Nanobody substitutions at the surface of a rubrerythrin-domain protein

The surface covered by the binder consists of two helical stretches and a loop of a bacterial rubrerythrin diiron-binding domain-containing protein, and it mixes hydrophobic, polar and charged side chains. The binder is a nanobody, numbered sequentially along its chain rather than by an antibody scheme. All structures and binding effects described here, however plausible, are computed rather than measured.

Target sequence: MKKKEKKNFTEAPEKLPVDVKALDALGIAIYNEQSAFDFYKNLSETIQNPSGQERFRFLSLEEKRHRALLEERYLKESGGQSFIFDPQKVKKIKLTISDQASAKEALHLALEAEREAYNSYMRAASQARDLQGKKMFESLASEEDKHYQILMSELQMIEGGFYWFSLDTSGFMED

Starting binder sequence: DVQLVESGGGLVQPGGSLRLSCAASESISSIRPMAWYRQGPGEQRELVAVIRSNGRTLYADSVKGRFTISRDNAKNMVYLLMSNLRPEDTAVYYCNRFFSYPWGQGTQVTVSS

Modelled complex:
Amino acid sequence: MKKKEKKNFTEAPEKLPVDVKALDALGIAIYNEQSAFDFYKNLSETIQNPSGQERFRFLSLEEKRHRALLEERYLKESGGQSFIFDPQKVKKIKLTISDQASAKEALHLALEAEREAYNSYMRAASQARDLQGKKMFESLASEEDKHYQILMSELQMIEGGFYWFSLDTSGFMED
Amino acid sequence: DVQLVESGGGLVQPGGSLRLSCAASESISSIRPMAWYRQGPGEQRELVAVIRSNGRTLYADSVKGRFTISRDNAKNMVYLLMSNLRPEDTAVYYCNRFFSYPWGQGTQVTVSS
Repeated sequence: MKKKEKKNFTEAPEKLPVDVKALDALGIAIYNEQSAFDFYKNLSETIQNPSGQERFRFLSLEEKRHRALLEERYLKESGGQSFIFDPQKVKKIKLTISDQASAKEALHLALEAEREAYNSYMRAASQARDLQGKKMFESLASEEDKHYQILMSELQMIEGGFYWFSLDTSGFMED
Repeated sequence: DVQLVESGGGLVQPGGSLRLSCAASESISSIRPMAWYRQGPGEQRELVAVIRSNGRTLYADSVKGRFTISRDNAKNMVYLLMSNLRPEDTAVYYCNRFFSYPWGQGTQVTVSS
């Protein structure tokens, strides 16, 4: 993060009315981040390629961090009430990746999910009532865009098949 | 903002068929994957089928070959055609965007011998 911080922003008044729509949106985002965590964790556990396992584990931990940030924001927006997370409301997403075709479809689903997350955070940024919230949502959107690029890179490597030609170069460049 | 209303559930005998419908109150967008989930008695909600905006699909192993997900973006509809139903398919079925929360009310499917 570059340190170009100046106090150009006006702090939001602490006594603004509770924004019920913002709280509802935060709750939705918290569950969506948990679903993304579970999805990437499942992929990391079912893909046999060690590099792919590491990448999906990284993405899962990033979504876990996103959830924590959203819960922190919820506490602030609610005037001190922690978000009550109900594990029974979380989606159980378990995909069997049995061949290259199912792996490609799972990556396409992930790409679409990351694009939707990006758009949702950009909308939340545009609707934020304070500059700190706006900056937080823009940062989350930027991170979802980075996730999109990581996933696109993995999809291109699978679709290109170039790893097989790399085997002639070293014999162990099969990732 | 988008409300999803599931319908078409009911009581059927093993081997029977049902077609579930999911109506969106607004455009569900031609760019979003849509999914059906189900929750059996005492179980967590689990993914059944996904359809991407381009029509490509992915199914849970337990339903492959028996269920077909489809969508009609012009009508803001998603469908789940269920055939050769089994008692273990008994559940409340939910339509939703693939990662999205919250849930609708769902539609009950009961397969009873």

Each round modifies the running best, initially the starting design, and is compared with it.

In the R32T, V50F variant of round 1, the predicted interaction with the target is roughly preserved. The CDR1 threonine loses the arginine's salt bridge to target E116 and only grazes target E112. In CDR2, phenylalanine rests against target L109, as valine does. That salt bridge seems dispensable here, although the two effects could offset each other. Neither substitution is kept.

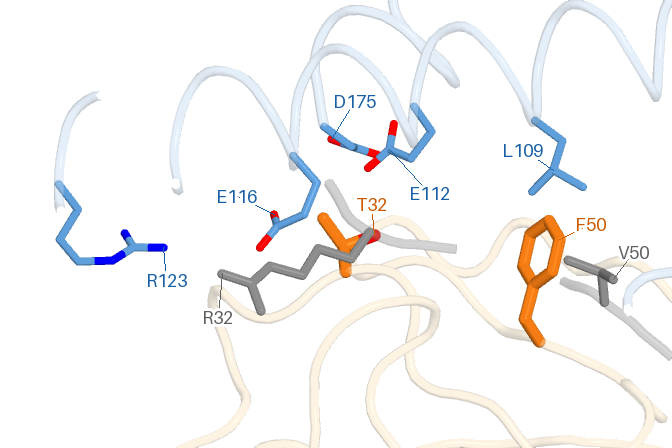
R32T and V50F near target L109, E112 and E116, with old side chains in gray, new ones in orange and target residues in blue. Each close-up shows one of several predicted models, with close polar atoms joined by dashes; a bond that most other predictions lack is treated as absent in the text.

Modelling F99S with Y101L in round 2 suggests much poorer binding. In the starting CDR3, F99 lies against target S35, A36, F39, I93 and A113, while Y101 covers target I28, Y31 and K89. The variant cannot be placed reliably on the target. Losing both aromatic rings may remove too much buried surface, and the pair is discarded.

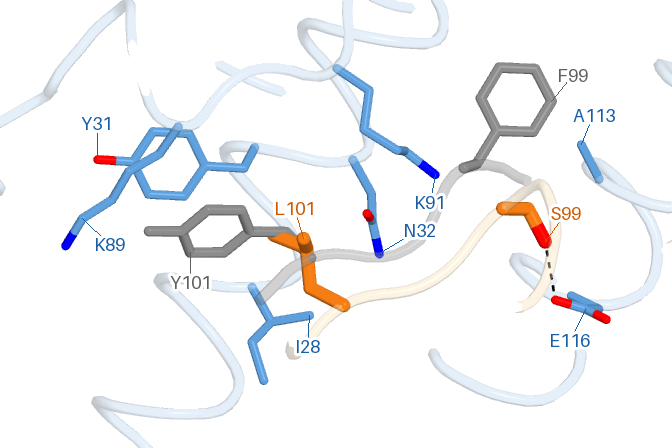
F99S and Y101L with target I28, Y31, N32 and A113.

For F99L alone, in round 3, the predicted binding verdict is strongly favorable. Leucine keeps a smaller footprint, on target S35 and F39. Binder R97 and F98 lose their backbone hydrogen bonds to target K91, but binder L58 reaches target A106 and binder Y59 forms backbone hydrogen bonds with target T96. A smaller hydrophobic side chain may let the whole nanobody seat better. This variant becomes the running best.

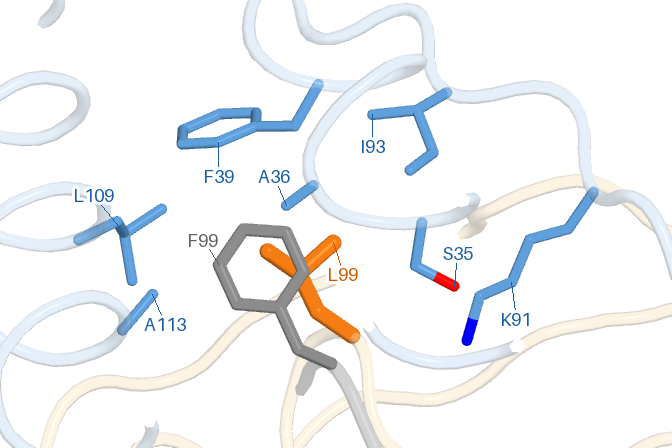
F99L among target S35, A36, F39, I93 and A113.

With L99M in place in round 4, the binder is predicted to bind much more loosely. Methionine touches target S35, A36 and I93 but loses target F39. Both side chains are hydrophobic, so the site probably selects for shape, preferring compact, branched leucine to a longer, flexible chain. L99 stays.

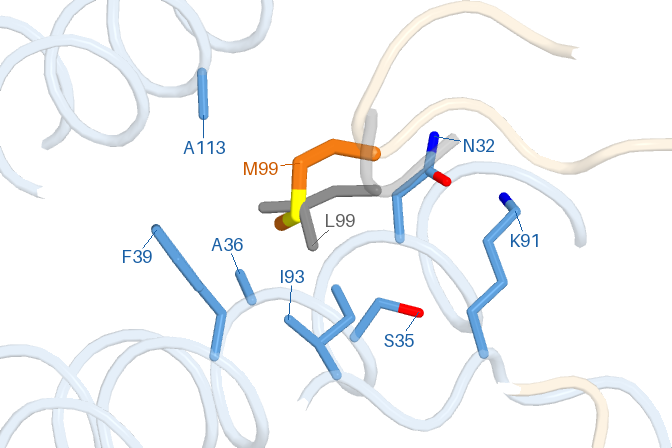
L99M near target S35, A36, F39 and I93.

Round 5 combines S100E and P102S in CDR3, and the modelled binder is likely tighter than the running best. E100 retains the backbone hydrogen bond to target K91 but brings a negative charge close to target E116. S102 gives up the proline's contact with target I28, while binder R32 gains contact with target E116. These contacts do not readily explain the gain. Both substitutions are carried forward.

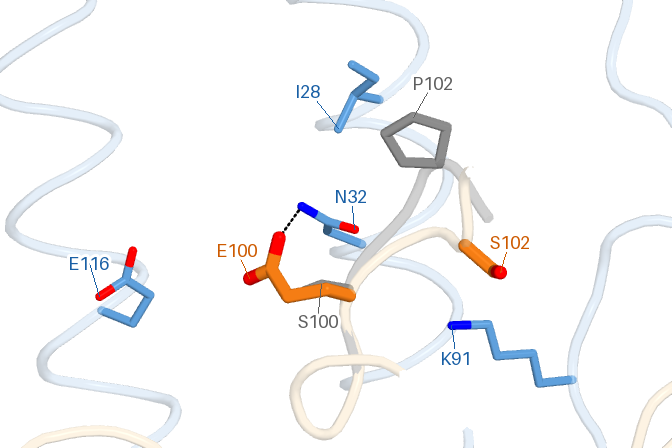
S100E and P102S with target I28, K91 and E116.

In the R52T, L99D variant of round 6, the predicted interaction is greatly weakened. In CDR2, threonine touches target L109 and E112 but loses the arginine's salt bridge to target E105 and its contact with target H108. D99 makes a backbone hydrogen bond to target N32 in place of leucine's contacts with target S35 and F39. Losing the ion pair and putting a charge at a hydrophobic site could each be costly, and new hydrogen bonds elsewhere evidently do not compensate. The running best is unchanged.

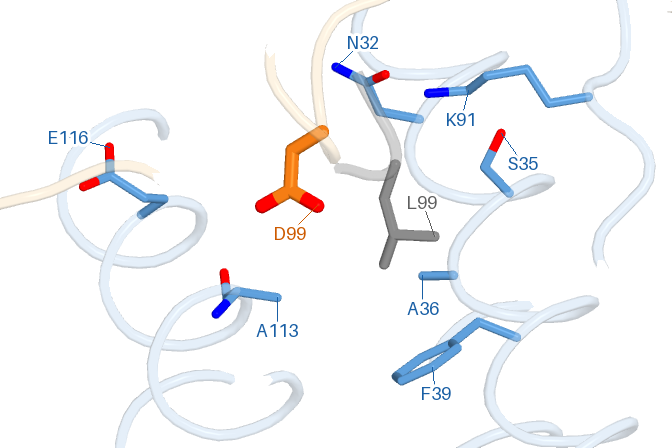
L99D near target N32, S35, A36 and F39.

Modelling P33T with V50R in round 7 suggests far poorer binding. Binder P33, in CDR1, and V50 both rest against target L109 in the running best, and P33 also touches target E112. No dependable binding arrangement emerges for the variant. A long, charged arginine may fit poorly against that leucine, though losing the proline could matter as much. Both are dropped.

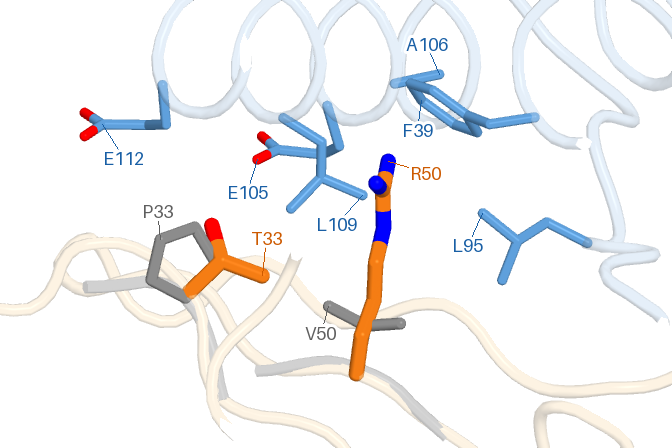
V50R and P33T laid onto the earlier design's pose, with target F39, L95, L109 and E112.

For F98I with S102F, in round 8, the predicted verdict is strongly unfavorable. The ring of binder F98 contacts target F39 and L109, whereas binder S102 has no consistent partner. The variant's position on the target is uncertain. Isoleucine may be too short to replace the ring, or the added bulk at 102 may disturb CDR3. Neither is retained.

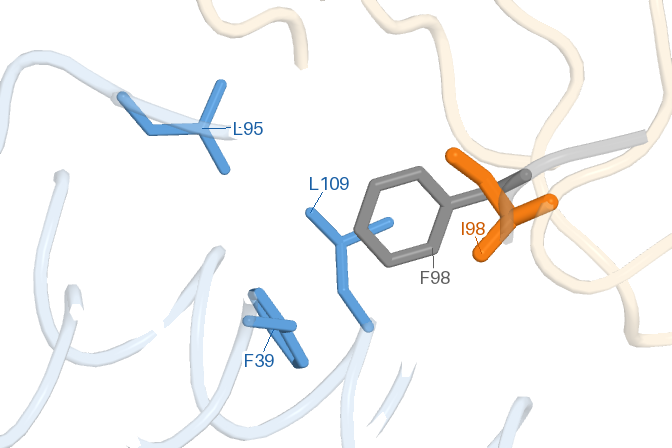
F98I laid onto the earlier design's pose, beside target F39, L95 and L109.

With R56H in place in round 9, the binder is expected to bind about as before. This CDR2 position stays against target E105, exchanging a salt bridge for a hydrogen bond. A polar partner therefore seems sufficient here. Without a clear gain, R56 stays.

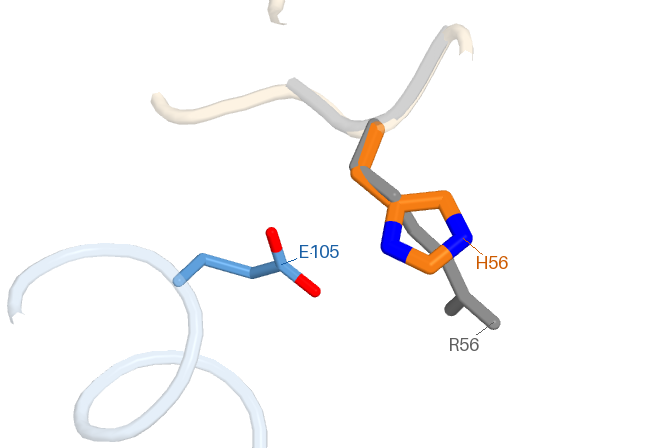
R56H beside target E105.

Round 10 introduces R52H, and the modelled binder is likely much looser than the running best. Histidine still touches target H108 and L109, but a hydrogen bond to the backbone of target E105 replaces the salt bridge to its side chain. Arginine's reach and charge appear to matter far more at 52 than at 56, and R52 is retained.

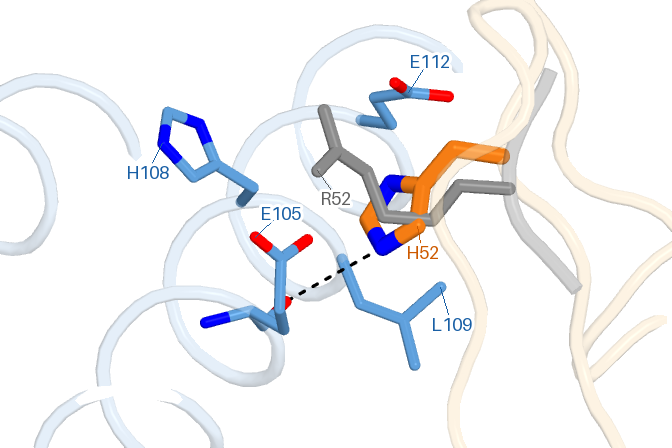
R52H with target E105, H108, L109 and E112.

In the P33S, L99R variant of round 11, the predicted interaction is greatly weakened. The substitutions remove the proline that meets target L109 and E112 and the leucine that meets target S35 and F39, and the resulting complex is too uncertain to assign new contacts. Polar or charged groups plausibly suit these largely nonpolar contacts poorly. The pair is discarded.

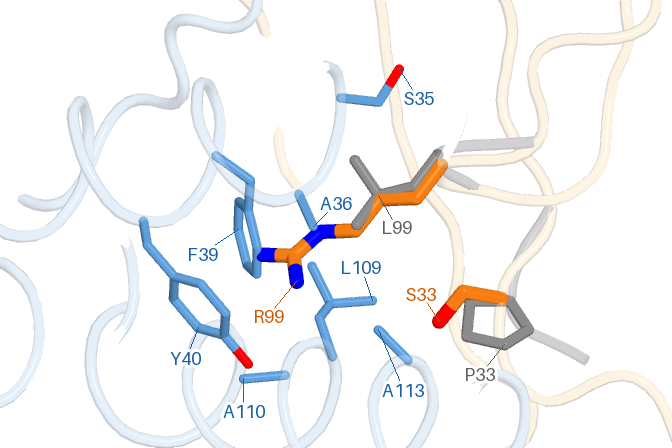
L99R and P33S laid onto the earlier design's pose, with target S35, A36, F39 and L109.

Modelling F98V with L99Q in round 12 suggests much poorer binding, with no reliable placement of the variant. Both original CDR3 side chains lie against target F39. Shrinking one and making the other polar probably strips this patch of its hydrophobic cover. F98 and L99 remain.

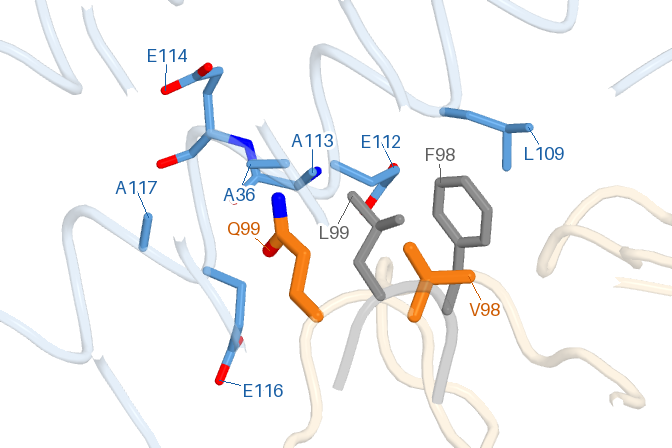
L99Q and F98V laid onto the earlier design's pose, with target A36, L109, A113 and E116.

For R56I with S102A, in round 13, the predicted verdict is strongly unfavorable. Isoleucine touches target E105 but can offer neither a salt bridge nor a side-chain hydrogen bond, and A102 only brushes target K91. Binder L58 also loses target A106, and binder Y59 its hydrogen bonds to target T96. This is consistent with a need for polarity at 56, although the alanine may contribute. Neither is kept.

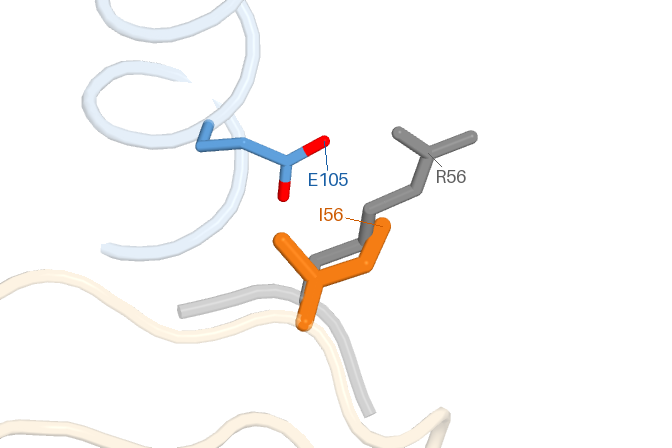
R56I beside target E105.

With E100H and Y101S in place in round 14, the binder is predicted to bind more tightly. Histidine removes the negative charge near target E116, keeps the backbone hydrogen bond to target K91 and adds a hydrogen bond to target N32. S101 gives up tyrosine's contacts with target I28 and K89, but stays against target Y31 and gains hydrogen bonds with target N32 and K91. Charge relief and added polar bonding may both help. The pair enters the running best.

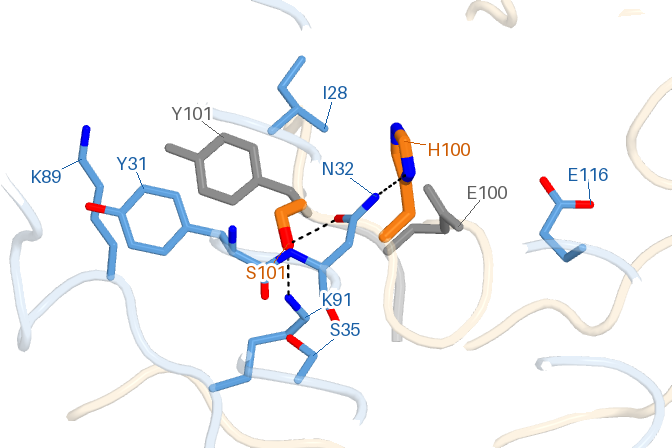
Y101S and E100H with target Y31, N32, K91 and E116.

Round 15 pairs P33N with S102I, and the modelled binder is likely looser than the running best. Asparagine keeps contact with target L109 and hydrogen-bonds to target E112, but neighboring binder R32 loses its salt bridge to target E116. I102 touches target I28, as serine now does. The rigid proline may help position CDR1, though its role is not isolated. Both substitutions are dropped.

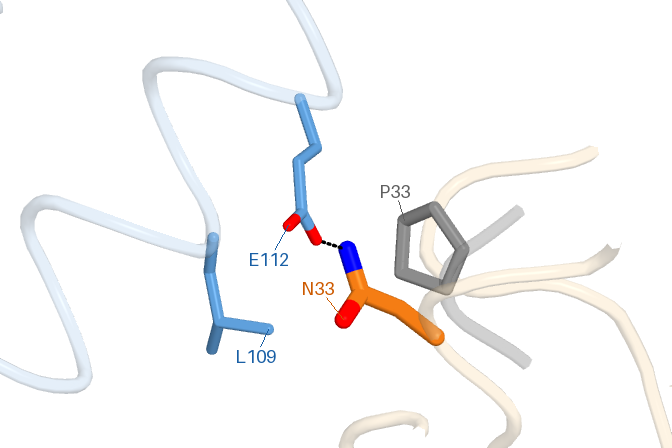
P33N beside target L109 and E112.

In the P33A, L58G variant of round 16, the predicted interaction is greatly weakened, and no trustworthy complex is obtained. Glycine removes the CDR2 side chain that spans target L95, S102, E105 and A106, while alanine offers less surface to target L109 and E112 than proline. Either change could leave a gap and loosen its loop. Neither is carried forward.

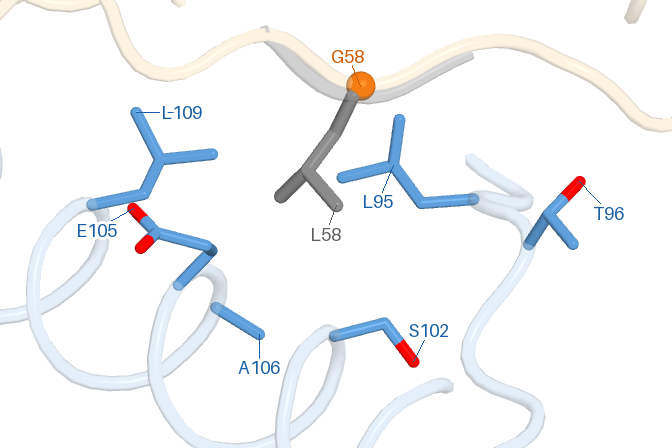
L58G laid onto the earlier design's pose, with target L95, S102, E105 and A106.

The best design overall is the round 14 variant, which differs from the start by F99L, S100H, Y101S and P102S, all in CDR3. It is predicted to bind far better than the starting design, with a confidently modelled interface.

Final binder sequence: DVQLVESGGGLVQPGGSLRLSCAASESISSIRPMAWYRQGPGEQRELVAVIRSNGRTLYADSVKGRFTISRDNAKNMVYLLMSNLRPEDTAVYYCNRFLHSSWGQGTQVTVSS

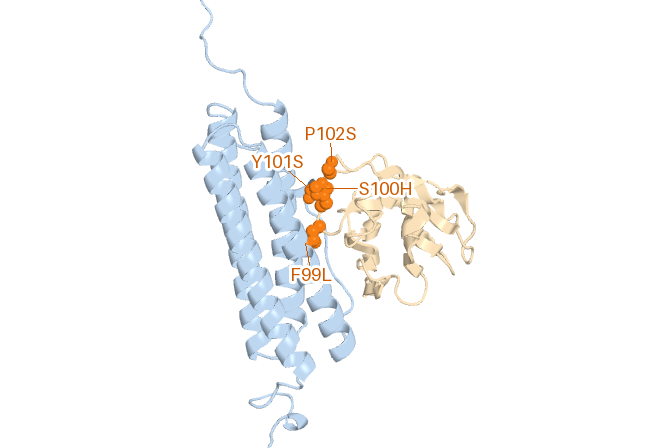
The whole final complex, with the target in pale blue, the binder in pale orange and the side chains that differ from the start as orange spheres.

For this target, the predictions favor well-fitted hydrophobic side chains flanked by polar partners. At target S35, A36 and F39 they prefer leucine at binder position 99 to phenylalanine or methionine. They also support keeping binder F98, P33 and L58 against the surface around target F39, L109 and L95, although these positions change only in paired substitutions. Target E105 is best served by arginine at binder position 52 and by a hydrogen-bond donor, arginine or histidine, at 56. Near target N32 and K91, the favored CDR3 carries polar H100 and S101, followed by S102. The target's K92 and T96 pair through their backbones with binder R45, L47 and Y59. The predictions argue against polar or charged side chains at binder position 99, smaller ones at 52, 58 or 98, replacement of P33, and probably a purely hydrophobic side chain at 56.